The target is a Sel1 repeat family protein from Jiella, possibly a single domain of it: MDIQGFLASVENGGAYVEADLLVDLGMRAALGRDGGVDLVSAHMYFNLADRKGAAGAAVYRQDVAQQMTRAEIVQALKAARHWLSLH

The starting binder is a nanobody, numbered sequentially along its chain: QVQLVESGGGLVQPGRSLRLSCAASGYTVSKSVNAWYRQAPGKQRELVASIGGTHIIDYADSVKGRFTISRDNGKNTVYLQMNSLKPEDTAVYYCNVNDKEYWGQGTQVTVSS

Here is the predicted structure of the unmutated complex.
Amino acid sequence: MDIQGFLASVENGGAYVEADLLVDLGMRAALGRDGGVDLVSAHMYFNLADRKGAAGAAVYRQDVAQQMTRAEIVQALKAARHWLSLH
Amino acid sequence: QVQLVESGGGLVQPGRSLRLSCAASGYTVSKSVNAWYRQAPGKQRELVASIGGTHIIDYADSVKGRFTISRDNGKNTVYLQMNSLKPEDTAVYYCNVNDKEYWGQGTQVTVSS
């Protein structure tokens, strides 16, 4: 990445996360790659990825939800809203 | 006590298929993250495929489209269907539960003319 690309990334980095990165984060959370399975985080990441137009993210979100309680889904929806308020 | 027993390895010609099985006891495959790793001589053990308690599945780029991970909850068994086998797939294949916590003894797969 050249200096111009780096500066553009810094200017947008705090507010912008690519949909593909969000899908990857969701998959890692669902598969326990970073310290165990975390379906609440997986649901949140897939939700955010879907909002950004990542193909297939809604299917992943629905699949994860089938393994979650209603309370866990509410928690994940709150986390997604909170994440959007900060970014 | 968790036990994992791999089977189904063997010597096959390039382009052929094998199906590996990992019979599990002491845990429930449908509620765990199950994975296949492989290790070729002189190489580090690498992830081949993983499947969560969900239907979320991930594959190494080198096997996408050729290998399929699945499970049969009634038999408490995880499978790796390996199609279009190549010499570079030659390795000992290990089944794994919960991100490297439990391992089987491995089953040898050799792809050679």

All structures and binding effects described here were computed, and none was measured.

## Mutant 1: I56V

The swap I56V lowered predicted affinity. In the starting design, I56 of the binder's CDR2 lay against the target's M27, L31, F46 and Y60, and its backbone hydrogen-bonded to the target's D63. Valine is one carbon shorter and may have filled this hydrophobic patch less well in the starting pose, though the mutant could not be placed with confidence. The start remained the working design.

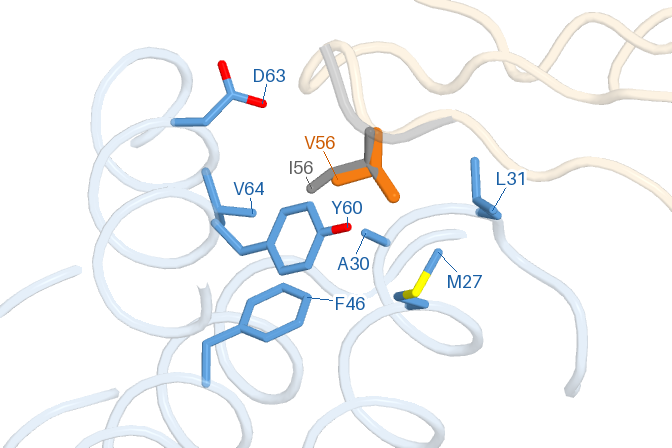
I56V laid onto the earlier pose near the target's M27, L31, F46 and Y60, with the old side chain gray, the new one orange and target residues blue. Here and below, any dashes link polar atoms that lie close in one sampled model; only those that persist from model to model count as bonds in the text.

## Mutant 2: I56Y

Tyrosine at the same position, I56Y, was disfavored by the calculation. It brought a rigid ring and a hydroxyl to a patch that had held a compact aliphatic group. No reliable pose emerged, so crowding is only an inference. I56 stayed.

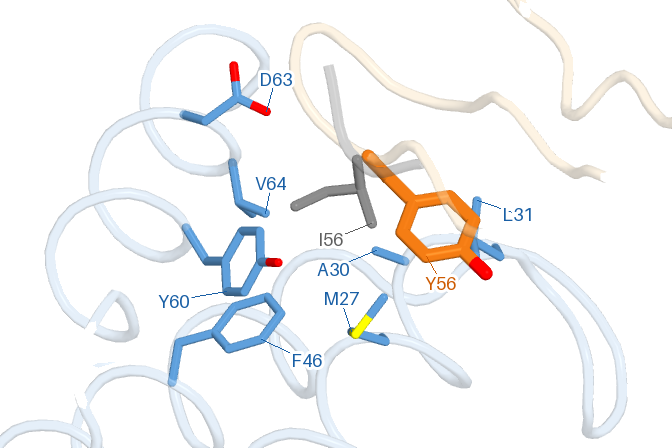
I56Y superimposed on the earlier pose, with the target's M27, L31, F46 and Y60.

## Mutant 3: I56F

Predicted affinity fell with I56F, and the binder's placement was again uncertain. Phenylalanine lacks tyrosine's hydroxyl, which suggests that the ring itself suited the patch poorly. The swap was dropped.

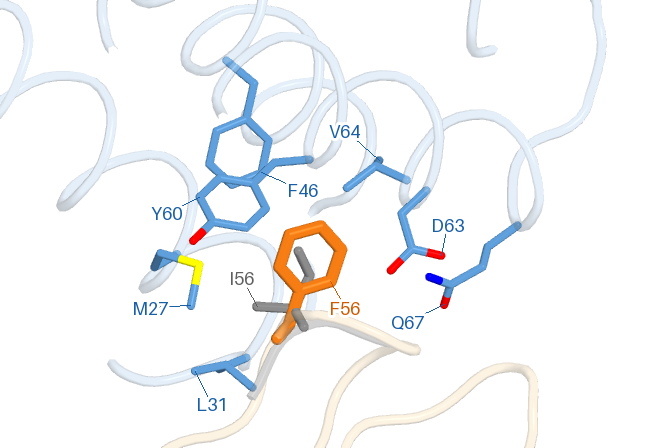
I56F among the target's M27, L31, F46 and Y60.

## Mutant 4: A35G, G52R and I56N

Together, A35G, G52R and I56N were disfavored and were not kept. The binder's A35, in CDR1, had made no steady contact, while G52, in CDR2, had only grazed the target's L31. Asparagine put a polar amide in place of the hydrophobic I56, and arginine added bulk and charge. Either could have hurt, as could a more flexible backbone at 35, but the swaps came together and gave no dependable pose.

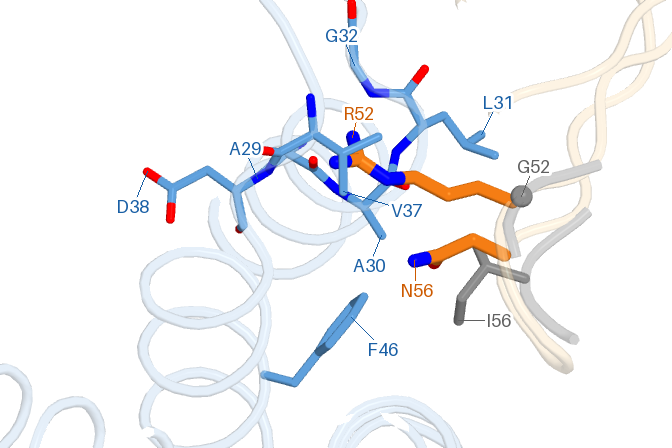
I56N and G52R overlaid on the earlier pose, near the target's A30, L31, V37 and F46.

## Mutant 5: I56A

With I56A, predicted affinity dropped. Alanine removes most of the side chain that had met the target's hydrophobic patch, so lost packing is a plausible cause, although the modelled complex was too uncertain to show it. The working design kept isoleucine.

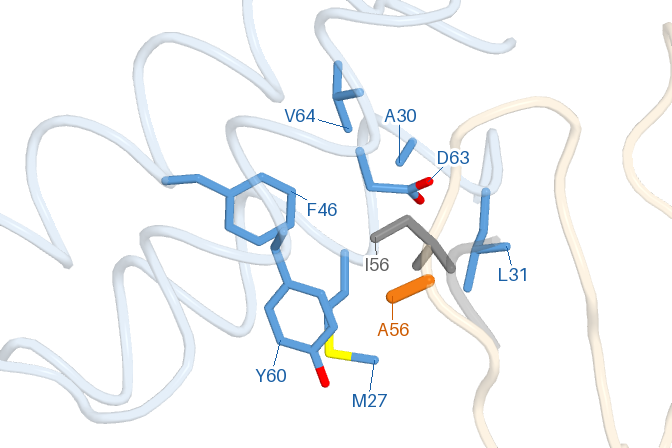
I56A set onto the earlier pose beside the target's M27, L31, F46 and Y60.

## Mutant 6: T54S

The calculation disfavored T54S. The binder's T54, in CDR2, had rested on the target's V64 and Q67. Serine keeps the hydroxyl but loses the methyl group, which may have supported that packing in the starting pose. The mutant had no well-defined placement and was set aside.

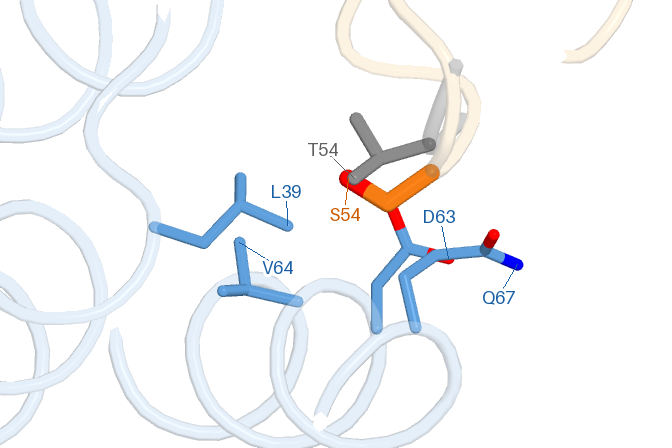
T54S laid onto the earlier pose near the target's D63, V64 and Q67.

## Mutant 7: H55K

H55K left predicted affinity about the same. The binder's H55, in CDR2, had packed against the target's D63 and hydrogen-bonded to it through both backbone and side chain. Lysine could in principle pair with that carboxylate, but the pose was too doubtful to tell. Histidine was retained.

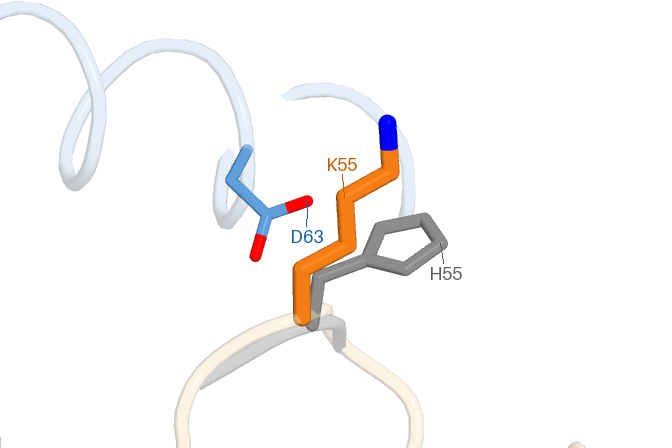
H55K with the target's D63.

## Mutant 8: D58Q

Predicted affinity declined with D58Q. The binder's D58, in CDR2, had lain against the target's M27, and glutamine lengthened the side chain and removed its charge. That contact does not explain the loss, and the mutant gave no trustworthy pose. D58 stayed.

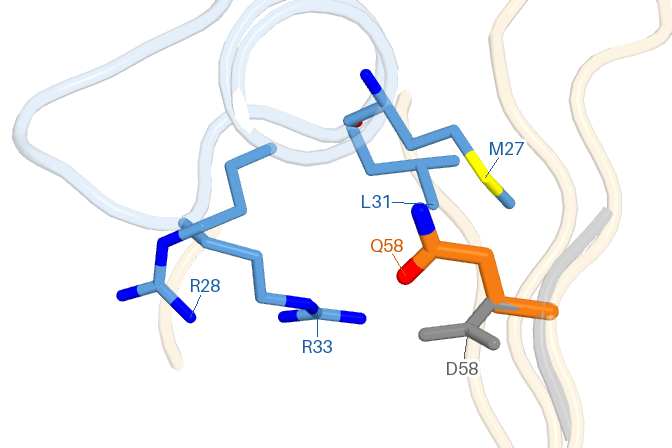
D58Q overlaid on the earlier pose, with the target's M27, R28, L31 and R33.

## Mutant 9: G53F

G53F was disfavored. The binder's G53, in CDR2, had only brushed the target's Q67. Glycine takes little room and permits backbone angles that other residues resist, so phenylalanine may have crowded or distorted the loop. Its placement was unresolved, and the start remained the working design.

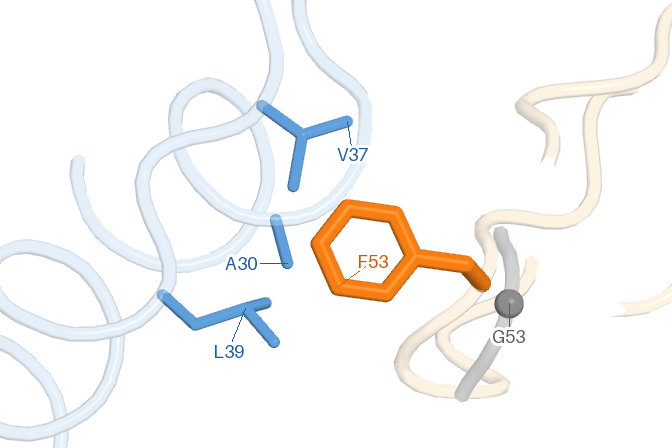
G53F superimposed on the earlier pose near the target's A30, V37 and L39.

## Mutant 10: G52L

Predicted affinity rose sharply with G52L. Where glycine had hardly reached the target's L31, leucine packed against the target's A30 and Q67, probably filling vacant space with a nonpolar side chain.

The pose also shifted. The backbones of the binder's S30 and T54 gained hydrogen bonds to the target's Q67 and D63, respectively, and the binder's H55 settled against the target's V59. The binder's T54 lost its packing on Q67, and D58 its packing on M27. The benefit may therefore reflect the whole rearrangement as well as leucine's own contacts. This mutant became the working design.

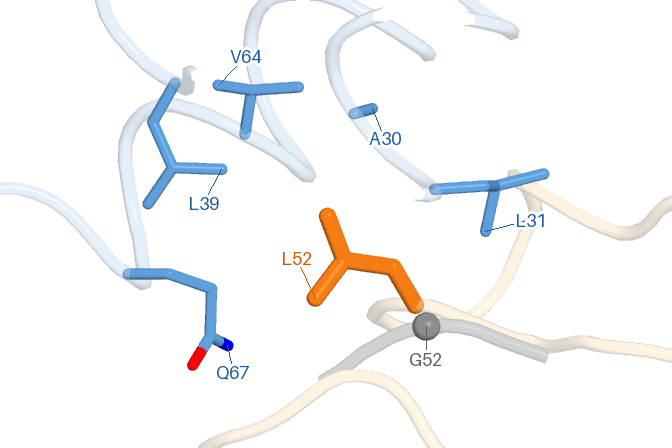
G52L with the target's A30, L31, V64 and Q67.

## Mutant 11: T28I

T28I, in CDR1, was favored by the calculation. Neither threonine nor isoleucine made steady contact with the target, so the contacts leave the gain unexplained. The swap joined G52L in the working design.

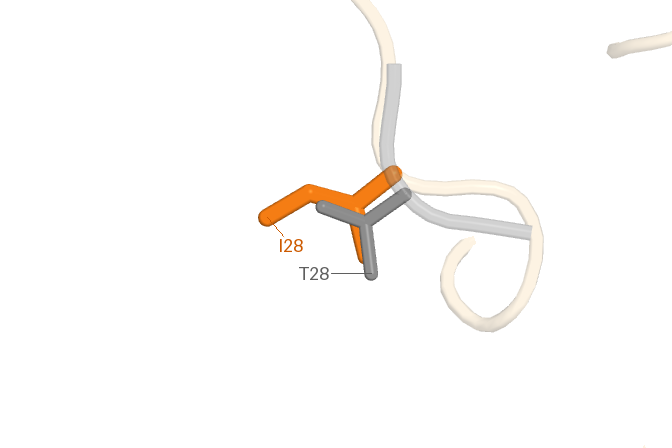
T28I, with no target residue close enough to be drawn.

## Mutant 12: I57F

I57F brought a steep fall in predicted affinity. The binder's I57, in CDR2, had barely met the target's M27, and phenylalanine made similarly faint contact with the target's L31. So small a change in contacts does not account for the fall, though the ring may have disturbed the loop. I57 was kept.

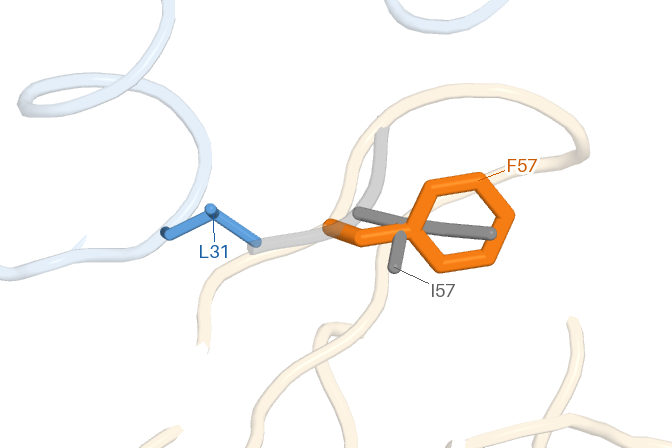
I57F beside the target's L31.

## Mutant 13: S32G, T54K and I56V

The combination of S32G, T54K and I56V raised predicted affinity. In CDR1, the binder's S32 had only skimmed the target's Q67, whereas glycine formed a backbone hydrogen bond to it. K54 preserved threonine's backbone bond to the target's D63. V56 kept its own backbone bond to D63 and its packing on the target's M27, L31, Y60 and D63, but gave up isoleucine's contacts with A30 and F46.

Elsewhere, the binder's L52 gained packing on the target's V64, and K100 in CDR3 bonded to the backbone of the target's G32. The binder's S50 lost a hydrogen bond to the target's R33.

No single swap can take the credit. I56V alone had been disfavored in the starting design, so either the new setting suited valine or the other swaps outweighed its cost. All three entered the working design.

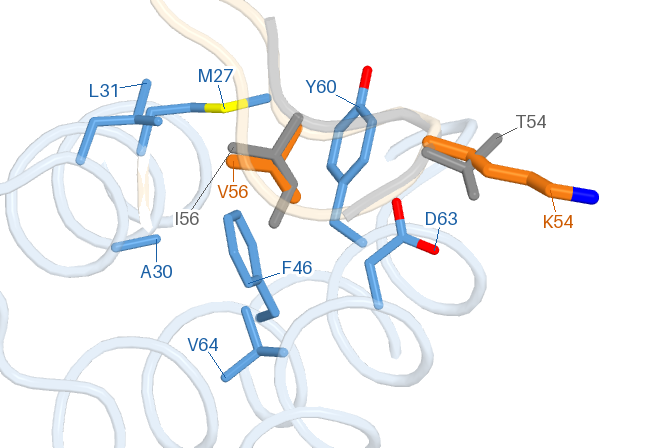
I56V and T54K with the target's M27, L31, Y60, D63 and V64.

## Mutant 14: V56Y

The calculation strongly disfavored V56Y. Valine had sat against the target's M27, L31, Y60 and D63, while the tyrosine mutant found no convincing pose. As in the starting design, an aromatic ring seemed a poor fit here. V56 remained.

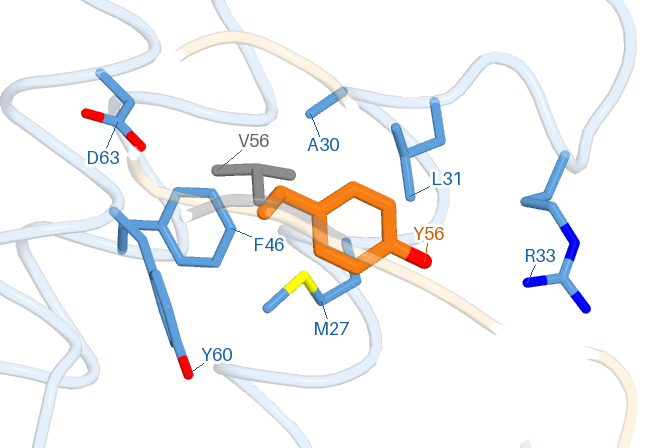
V56Y laid onto the earlier pose among the target's M27, L31, F46 and Y60.

## Mutant 15: K31R

Predicted affinity was essentially unchanged by K31R, in CDR1. Both side chains are long and positive, and each made only glancing contact with the target's Q67. The bond from the binder's K100 to the target's G32 backbone disappeared without evident cost. The working design kept lysine.

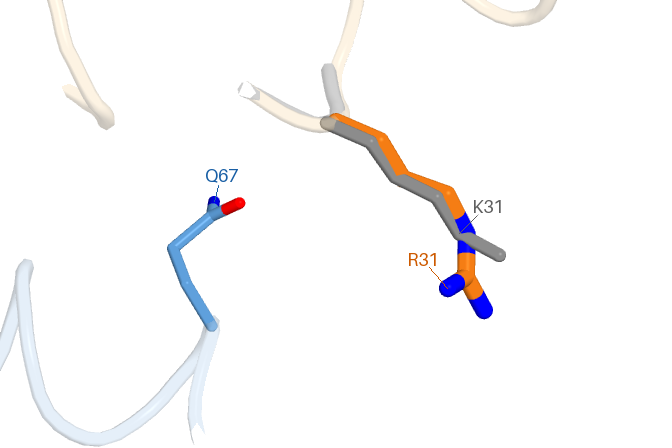
K31R near the target's Q67.

## Mutant 16: S50I

S50I reduced predicted affinity. Serine, in CDR2, had scarcely touched the target's L31, and isoleucine packed against it. However, the binder's D99 lost both its packing on the target's V37 and its hydrogen bond to that residue's backbone, and K100 lost its bond to the target's G32. The added bulk may have bought a local contact at the expense of CDR3, and the swap was not carried forward.

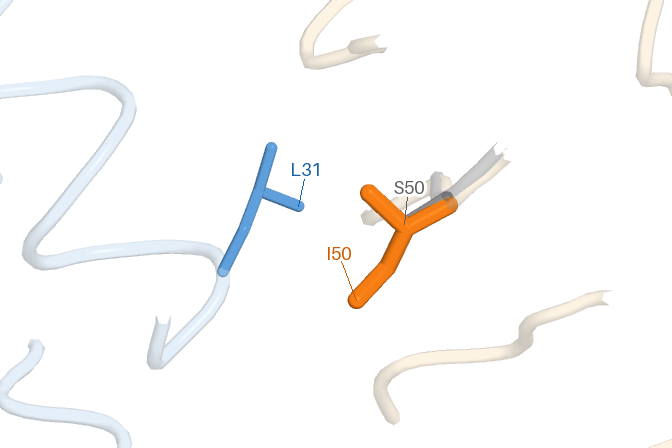
S50I with the target's L31.

## Mutant 17: G53T

With G53T, predicted affinity went down. Glycine had lightly touched the target's D63 and Q67, while threonine packed on D63 and hydrogen-bonded to it. In exchange, the binder lost the backbone bonds from its G32 to Q67 and from K54 to D63, along with L52's packing on V64. Taken with G53F, this suggests that a side chain here upsets the loop's fit. Glycine stayed.

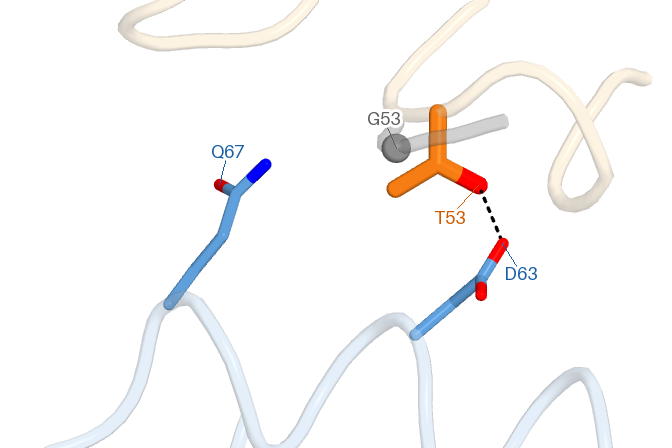
G53T beside the target's D63 and Q67.

## Mutant 18: L52F, H55Y and I57V

Combining L52F, H55Y and I57V cut predicted affinity heavily. F52 kept leucine's contacts with the target's V64 and Q67 but exchanged A30 for L39. Y55 preserved the packing on the target's V59, Y60 and D63 and the backbone bond to D63, but lost histidine's side-chain bond. V57 stayed as marginal as isoleucine, and the binder's V56 gained contact with the target's F46. The lost bond or the bulkier residue at 52 may have mattered, but neither was tested alone. The working design was unchanged.

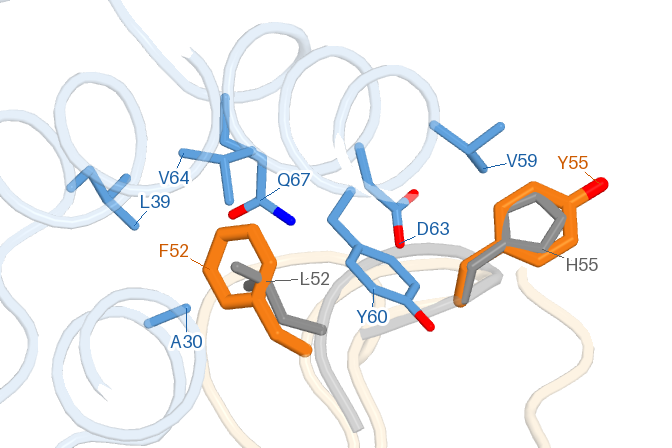
L52F and H55Y with the target's A30, L39, V59, Y60, D63, V64 and Q67.

## Mutant 19: V33F, S50F and V56L

V33F, S50F and V56L together were strongly disfavored. The binder's V33, in CDR1, and V56 had both packed on the target's L31, with S50 just touching it. Enlarging all three may have overcrowded that spot, but there was no credible pose to confirm this and no way to single out one swap. None was kept.

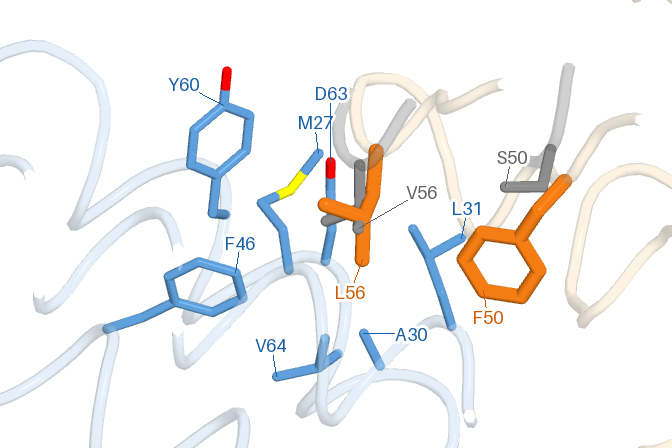
V56L and S50F near the target's M27, L31, F46 and Y60.

## The final design and what the target wants

The best design overall was mutant 13, carrying T28I, S32G, G52L, T54K and I56V. Its interface was confidently modelled, and its predicted affinity was far above that of the start.

Final sequence: QVQLVESGGGLVQPGRSLRLSCAASGYIVSKGVNAWYRQAPGKQRELVASILGKHVIDYADSVKGRFTISRDNGKNTVYLQMNSLKPEDTAVYYCNVNDKEYWGQGTQVTVSS

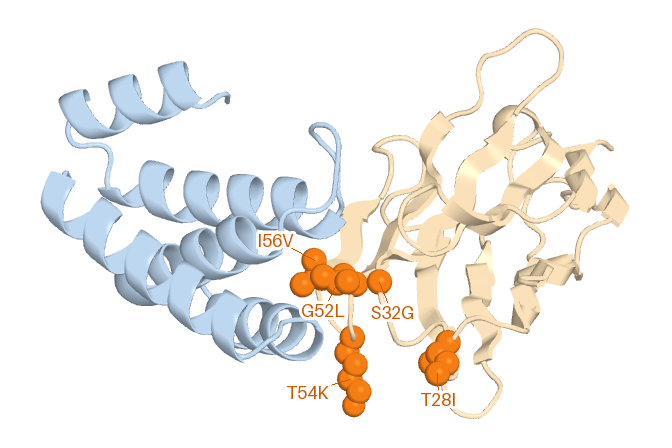
The whole final complex, with the target pale blue, the binder pale orange and side chains that differ from the start as orange spheres.

The predictions favor a binder that lays compact, nonpolar CDR2 side chains on the target's helices. Leucine at 52 covered the target's A30, V64 and Q67. Isoleucine or, in the final setting, valine at 56 covered the target's M27, L31 and Y60, with the binder's V33 also resting on L31.

The favored design paired this packing with hydrogen bonds. The target's D63 bonded to the backbone of binder residues 54 to 56 and to the H55 side chain, while the target's Q67 bonded to the backbone at binder positions 30 and 32. Along the target's loop, R33 formed a salt bridge with the binder's D58 and packed against framework L47, and the backbones of the target's V37 and G32 bonded to the binder's D99 and K100.

The calculations also favor keeping glycine at binder position 53, the small serine at 50, aspartate at 58 and, for reasons the contacts do not reveal, isoleucine at 28. They argue against aromatic rings at 56 or 57, against trimming 56 to alanine, and against adding a local contact that costs the neighboring loops their hydrogen bonds.